Engineer: This site sets greasy leucine and valine side chains beside a run of glutamates, so a binder has to cover hydrophobic surface without stranding charges. The target is an ATPase AAA-type core domain-containing protein from Pseudomonadota, possibly just one domain of it, and the binder is a nanobody.

Target sequence: MSAIIYGPQGCGKTRNAEKLAKHLGLSNIIDDWMPDQELPEGTLALTSVPGIKGALDFCEVFEEVFNL

Starting nanobody: QVQLVESGGGVVQTGDSLMLSCTVSGHTSSIDHMGWFRQTPRKQREFVAAIVVSNGRTIYGNSVKGRFTVSRDNAKNMVYLRMNSLKPEDTAVYFCAVILNPYGLARYPQFMNYWGQGTQVTVSS

Predicted complex (target, then binder):
């Protein structure tokens, strides 16, 4: 399994990437992922590109993972 | 193997309340989250609400927060959705769903391991 997290620049996705990957059971992180890049299995991709099909919203993921 | 059966759907008026139930059976000891999604024709399933089995935490979609309440009967493996102040926009097929994977996120349908068949809720103006 792999996952894509969308958030605008400066939202905190890079700062929280390791904890988010750990909670999702993913071992690799690609920061500043662009949709023309491959997404290897076991990878959490972080992107500021909006409109990616299947992408998770950073604010929603952060709220759920950090029990807010 | 887990089986989910929703009940309680129907036709109601704007402003009414309705309670949905989901009976969960089979290998229920591994369930991590129980939740509700809804879908209208030609649209993707929308997250409605979920409850974390281990600690009872509840999570709500923004469009239903303050109006809907999710709850669980631990002894009977049932999950409920009480829907208050219903609007025509709440008209949808409502699905019960569960996560068995501890790495899942309740807000997103791709993490759900099992789905019910759905129950129709129709809110008339």
């Amino acid at each position: 399994m792999s996952a894509i997290i969308y958030g605008p620049q400066g939202c905190g996705k890079t700062r929280n990437a390791e904890k988010l990957a750990k909670h999702l059971g993913l071992s690799n992180i690609i920061d500043d992922w662009m949709p023309d890049q491959e997404l290897p299995e076991g990878t959490l991709a972080l992107t500021s590109v909006p409109g990616i099909k299947g992408a998770l919203d950073f604010c929603e993921v952060f709220e759920e993972v950090f029990n807010l | 193997q887990v089986q989910l059966v929703e009940s309680g759907g129907g036709v109601v008026q704007t402003g009414d309340s309705l309670m949905l139930s989901c009976t969960v059976s089979g290998h229920t000891s591994s369930i991590d989250h129980m939740g509700w999604f809804r879908q209208t024709p030609r649209k993707q399933r929308e997250f409605v609400a979920a409850i974390v089995v281990s600690n009872g935490r509840t999570i709500y979609g923004n469009s239903v927060k303050g109006r809907f309440t999710v709850s669980r009967d631990n002894a009977k493996n049932m999950v409920y959705l009480r829907m208050n102040s219903l609007k025509p926009e709440d008209t949808a097929v409502y699905f019960c769903a569960v996560i068995l994977n501890p790495y899942g996120l309740a807000r997103y349908p791709q993490f759900m391991n099992y789905w019910g068949q759905g129950t129709q809720v129709t809110v008339s103006s």

Analyst: Every structure here is computed, and each change in binding reflects how a prediction model rates the interface, not a measurement. Numbering runs sequentially along each chain, with no antibody scheme.

Engineer: What happens with R57Q in CDR2 and L105Y in CDR3?

Analyst: The variant ranks far worse than the parent sequence. Originally R57 hydrogen-bonds to target N67, and L105 rests against target L24, V61 and E64. The variant cannot be placed reliably, so its contacts are unknown and neither swap can be singled out.

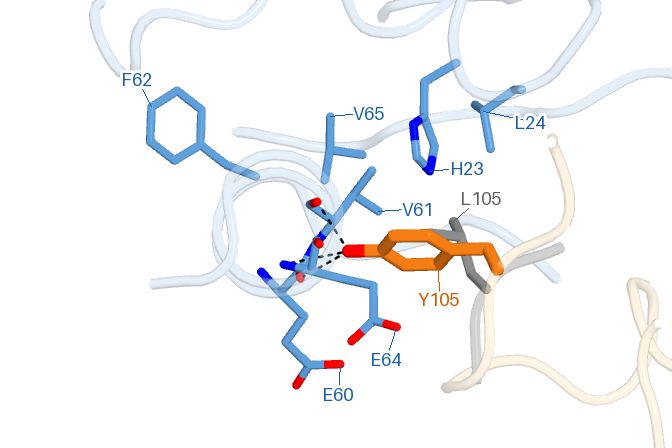
L105Y near target L24, V61 and E64, with the old side chain gray, the new one orange and target residues blue. Only one of the repeated predictions is pictured each time, with dashes for its possible hydrogen bonds; the text counts only contacts that most of the models share.

Engineer: And Y108S, in CDR3?

Analyst: It scores far below the parent sequence. Y108 covers target L56 and V61 while hydrogen-bonding to E60 and the D57 backbone. No dependable binding geometry emerges with serine, which presumably lacks the bulk and reach for both jobs.

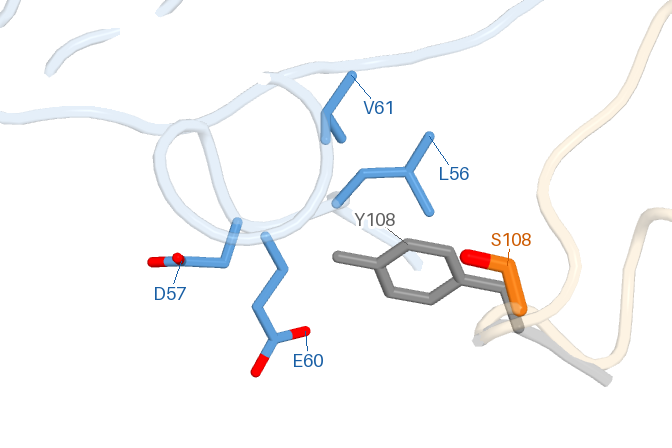
Y108S with target L56, D57, E60 and V61.

Engineer: How does Q110E fare in the same loop?

Analyst: It is expected to reduce affinity. Q110 hydrogen-bonds to the backbone of target G54, whereas glutamate makes no lasting contact. Losing the amide donor and adding negative charge near an acidic surface could both contribute.

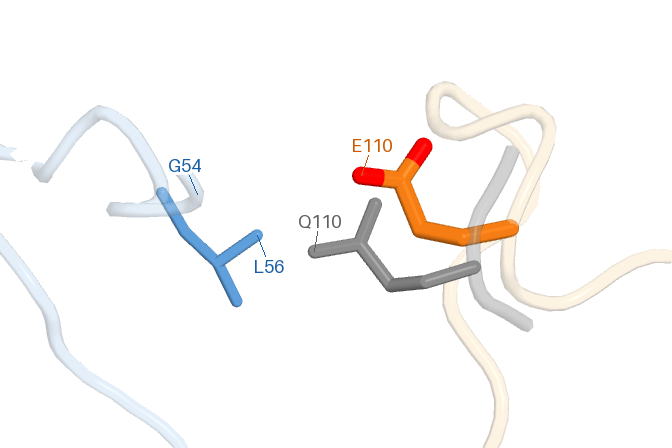
Q110E with target G54 and L56.

Engineer: Take L105F together with its neighbor A106V.

Analyst: That pair ranks worse. F105 extends leucine's footprint to target H23, L56 and V65, and V106 keeps the backbone bond to target E64 while leaning against it. However, binder I59 leaves E64 and Y108 leaves V61, so the extra bulk may displace other contacts.

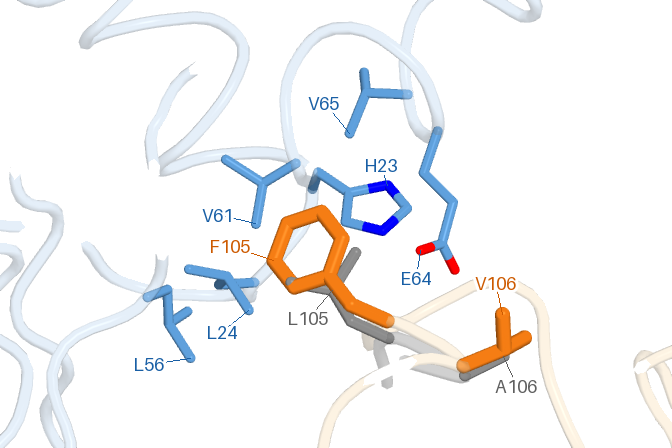
L105F and A106V among target H23, L24, L56, V61, E64 and V65.

Engineer: What about N101H with Y108R, both in CDR3?

Analyst: A much weaker binder is expected. N101 has no regular target contact to lose, but Y108's ring and hydroxyl are gone. Arginine might seem suited to target E60, yet the predicted placement is too uncertain to show any pairing or apportion blame.

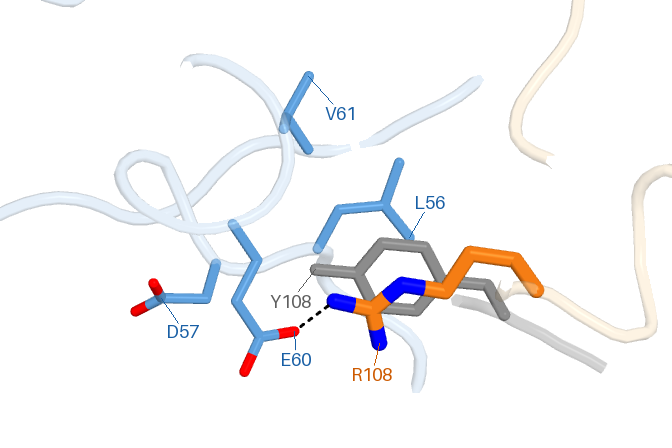
Y108R with target L56, D57, E60 and V61.

Engineer: And N101S with M112Y, also in CDR3?

Analyst: This variant scores above the parent sequence and takes its place. Neither position holds a steady target contact before or after, and binder R107 even loses its bond to the target E60 backbone. The contacts don't explain the gain, though an effect on loop shape is conceivable.

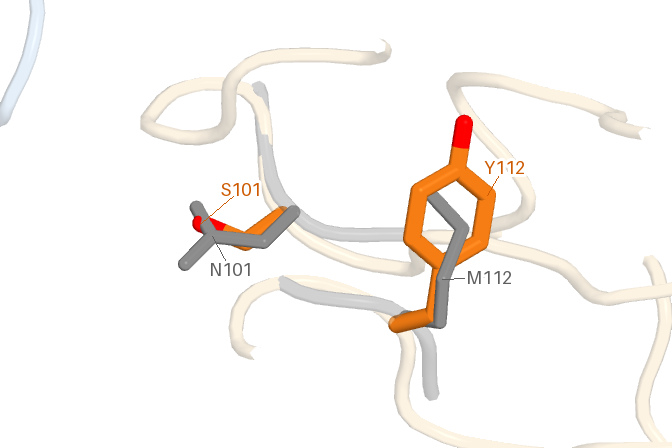
N101S and M112Y, with no target residue near enough to draw.

Engineer: On that background, what do the CDR3 swaps Y103M and A106H do?

Analyst: They are expected to reduce affinity sharply. Y103 lies against target L24 and G25, while methionine trades L24 for H23. H106 adds a hydrogen bond to target E64, but binder R57 loses its bond to that residue's backbone and I59 loses contact too. Either swap could be responsible.

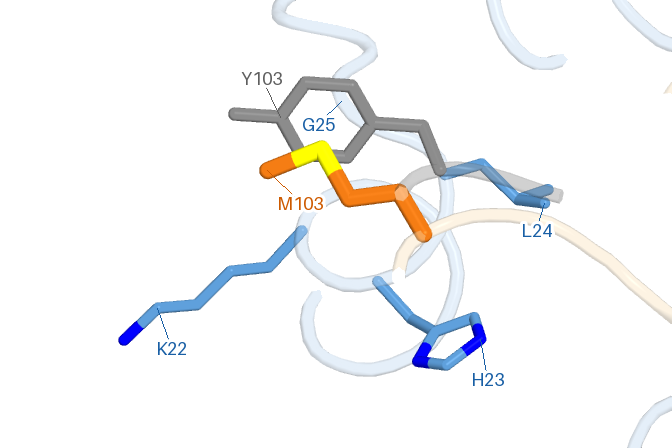
Y103M with target K22, H23, L24 and G25.

Engineer: How about Y103R with L105S?

Analyst: The variant ranks worse. R103 touches target H23 and bonds backbone to backbone with G25, but leaves L24. S105 hydrogen-bonds to target E64 in place of leucine's contacts with H23, L24 and V61, and binder R107 loses its salt bridge and backbone bond to E64. The new polar contacts seem a poor exchange.

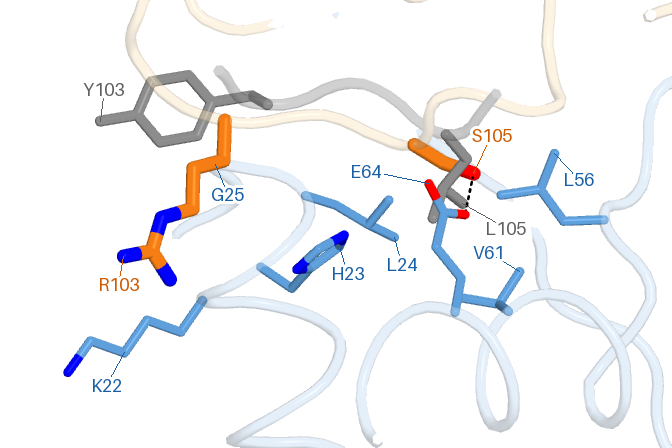
L105S and Y103R with target H23, L24, G25, V61 and E64.

Engineer: What does F111Y do, later in CDR3?

Analyst: It scores level with the parent sequence, which stays. F111 nestles against target M1, L24 and L56, and tyrosine retains only L24. The added hydroxyl appears tolerated, without any benefit.

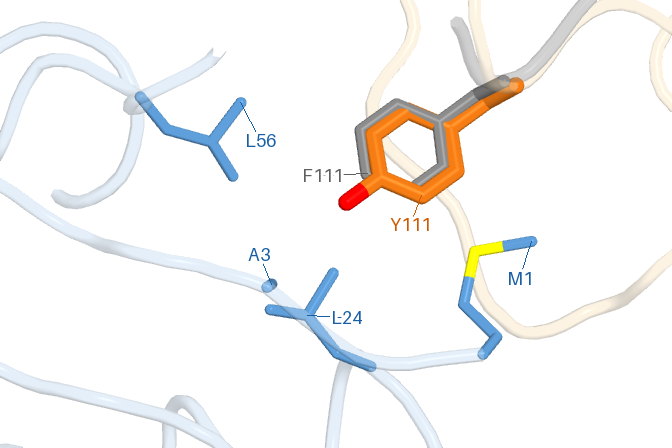
F111Y with target M1, A3, L24 and L56.

Engineer: Suppose two arginines change, R57H and CDR3's R107P.

Analyst: The expected result is a weaker binder. H57 still touches target N67 but loses the hydrogen bonds to it and the E64 backbone. P107 only grazes the target, giving up salt bridges to E63 and E64, and proline has no backbone NH to donate. Binder H33 gains a bond to E64, apparently too little to compensate.

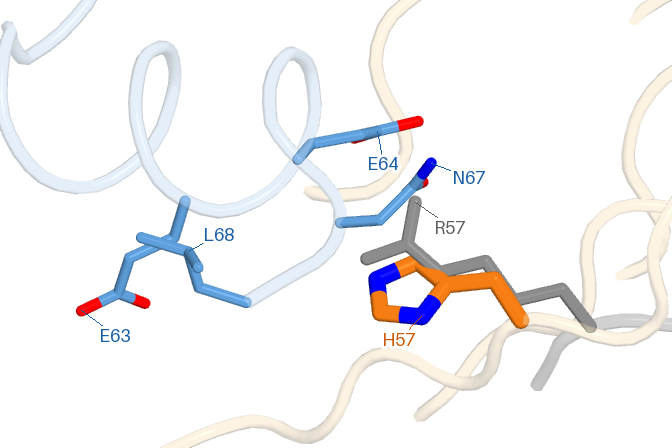
R57H with target E63, E64, N67 and L68.

Engineer: And Y103R paired with Y108N?

Analyst: That scores far below the parent sequence. R103 keeps target L24 and G25 and adds H23. N108 touches only target L56, without the bonds to D57 and E60, and binder R107 loses its backbone bond to E64. Given the lone Y108S result, I suspect position 108, though the swaps aren't separated here.

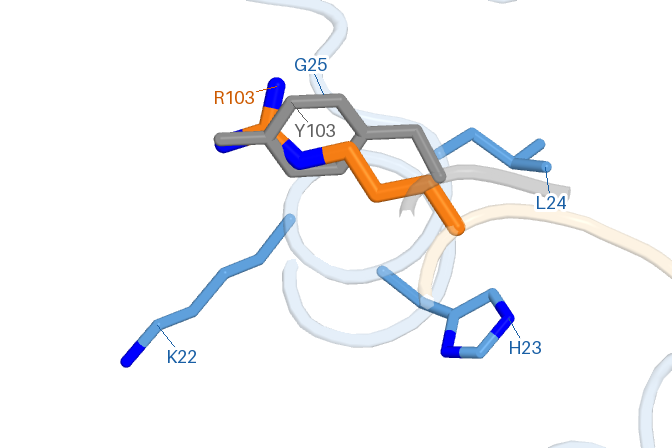
Y103R with target K22, H23, L24 and G25.

Engineer: Where does R57S with Y103L land?

Analyst: It ranks much worse. S57 no longer engages target E64 or N67, probably being too short, and L103 merely brushes the K22 to G25 stretch where tyrosine rested. Both ends of the interface loosen together.

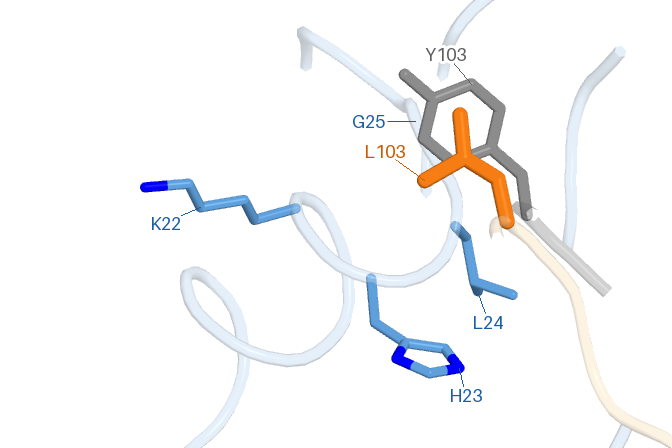
Y103L with target K22, H23, L24 and G25.

Engineer: What about L105Y with A106T?

Analyst: A large drop in affinity is predicted. Y105 spreads onto target L56 and V65 and bonds to the L20 backbone, T106 adds a bond to target E64, and binder G104 gains a backbone bond to target H23. Yet E64 loses binder I59, along with R107's salt bridge and backbone bond. As with L105F and A106V, enlarging this pair may disturb the fit around E64.

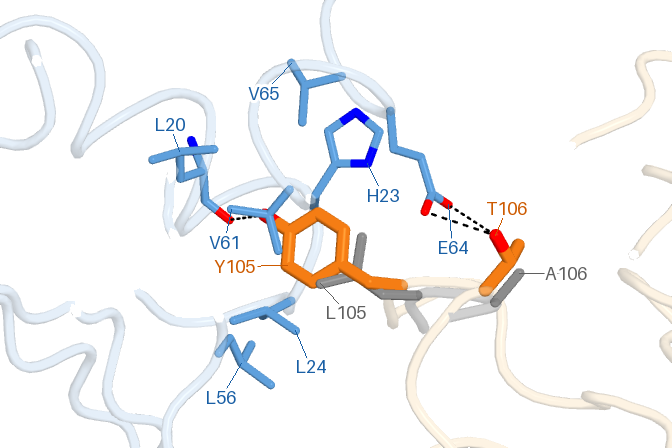
L105Y and A106T among target L20, H23, L24, L56, V61, E64 and V65.

Engineer: Over in CDR2, how does I59L compare?

Analyst: It ranks about the same and isn't kept. Leucine leans on target E64 as isoleucine does, so either branching seems acceptable, although binder Y108 slips off target V61.

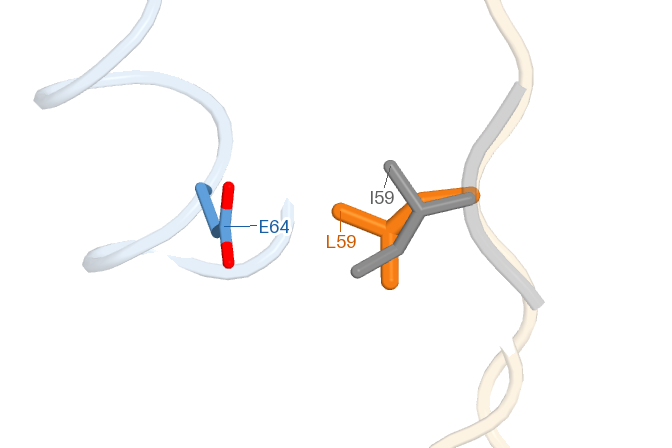
I59L beside target E64.

Engineer: And Y103D on its own?

Analyst: It is expected to be a weaker binder. Aspartate keeps target L24 but loses G25. A short, charged side chain is probably a poor substitute for a broad ring against leucine and backbone.

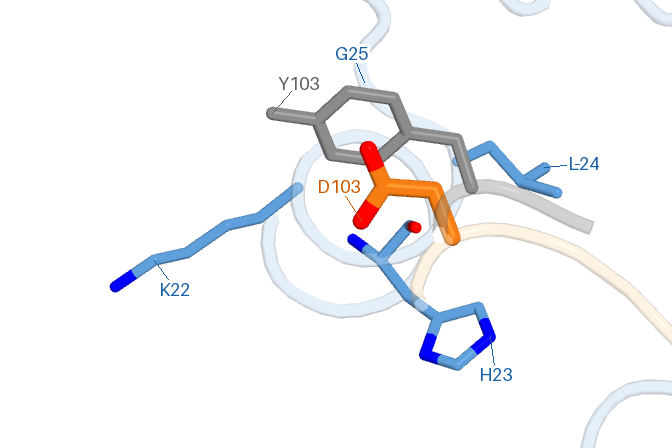
Y103D with target K22, H23, L24 and G25.

Engineer: What does G104S do, one step along CDR3?

Analyst: It is expected to enhance affinity, and the variant becomes the parent sequence. Glycine and serine both make a backbone hydrogen bond to target H23, so no new contact accounts for it. Serine may restrict the loop to a suitable shape.

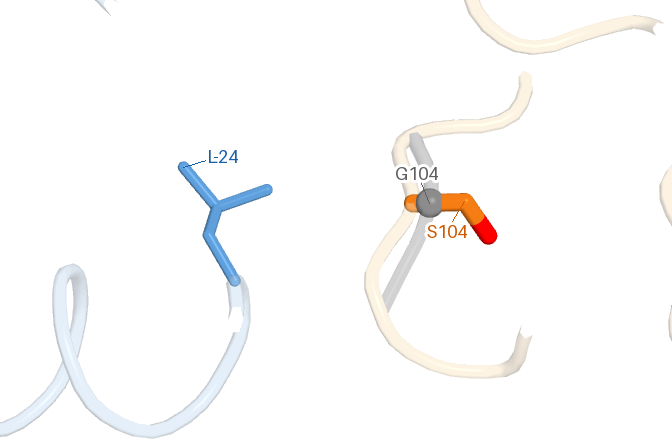
G104S near target L24.

Engineer: With that in place, what about H33T in CDR1 plus F111Y?

Analyst: The score is essentially unchanged, so neither swap is carried forward. Position 33 has no persistent target contact with either residue, and Y111 again keeps target L24 while losing M1 and L56.

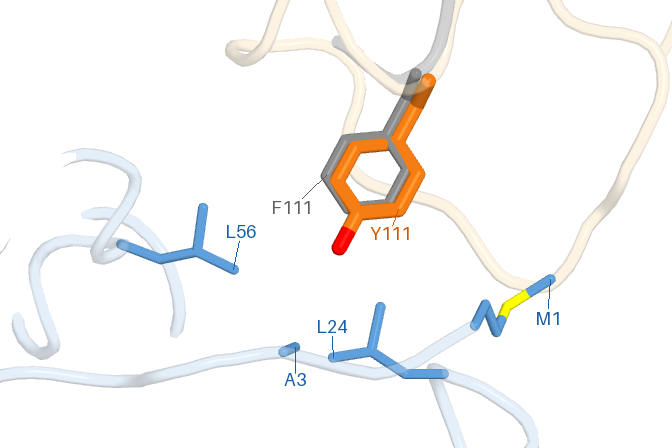
F111Y with target M1, A3, L24 and L56.

Engineer: And I59T with Y108V?

Analyst: Together they rank far worse. T59 loses contact with target E64. V108 still touches target L56 but has no hydroxyl, and the bonds to D57 and E60 disappear. Hydrophobicity alone may not suffice at 108, though I59T could share the cost.

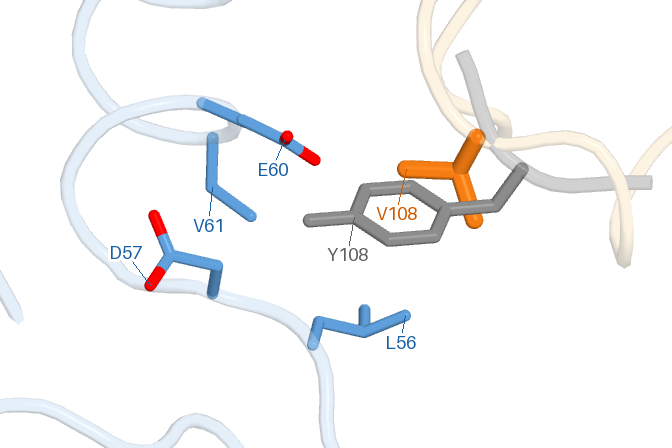
Y108V with target L56, D57, E60 and V61.

Engineer: Which design comes out best overall?

Analyst: The one carrying N101S, G104S and M112Y. It ranks far better than the start, with a confidently predicted interface.

Final nanobody: QVQLVESGGGVVQTGDSLMLSCTVSGHTSSIDHMGWFRQTPRKQREFVAAIVVSNGRTIYGNSVKGRFTVSRDNAKNMVYLRMNSLKPEDTAVYFCAVILSPYSLARYPQFYNYWGQGTQVTVSS

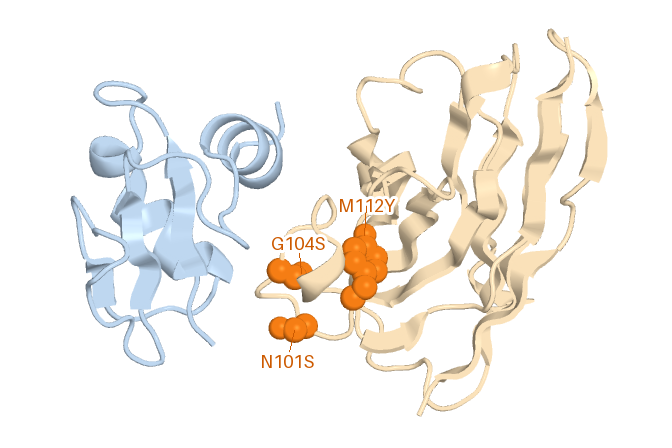
The final complex, with the target pale blue, the binder pale orange and the changed side chains as orange spheres.

Engineer: So what does this target want from a binder?

Analyst: The predictions favor hydrophobic cover for target L24, V61 and L56, supplied by Y103, a modestly sized L105 and an aromatic residue at 111. They favor tyrosine at 108, whose ring meets target L56 while it hydrogen-bonds to D57 and E60. Target E64 is the polar hub, served by R107's salt bridge, backbone bonds from A106 and R107, isoleucine or leucine at 59, and R57, which also reaches target N67.

The predicted gains come from serine at 104 and the S101 and Y112 pair, none of which adds a steady contact of its own. The predictions disfavor replacing Y108 or putting acids at 103 or 110. From paired swaps only, they also argue against removing the two arginines or enlarging 105 and 106, where extra contacts come with losses around target E64.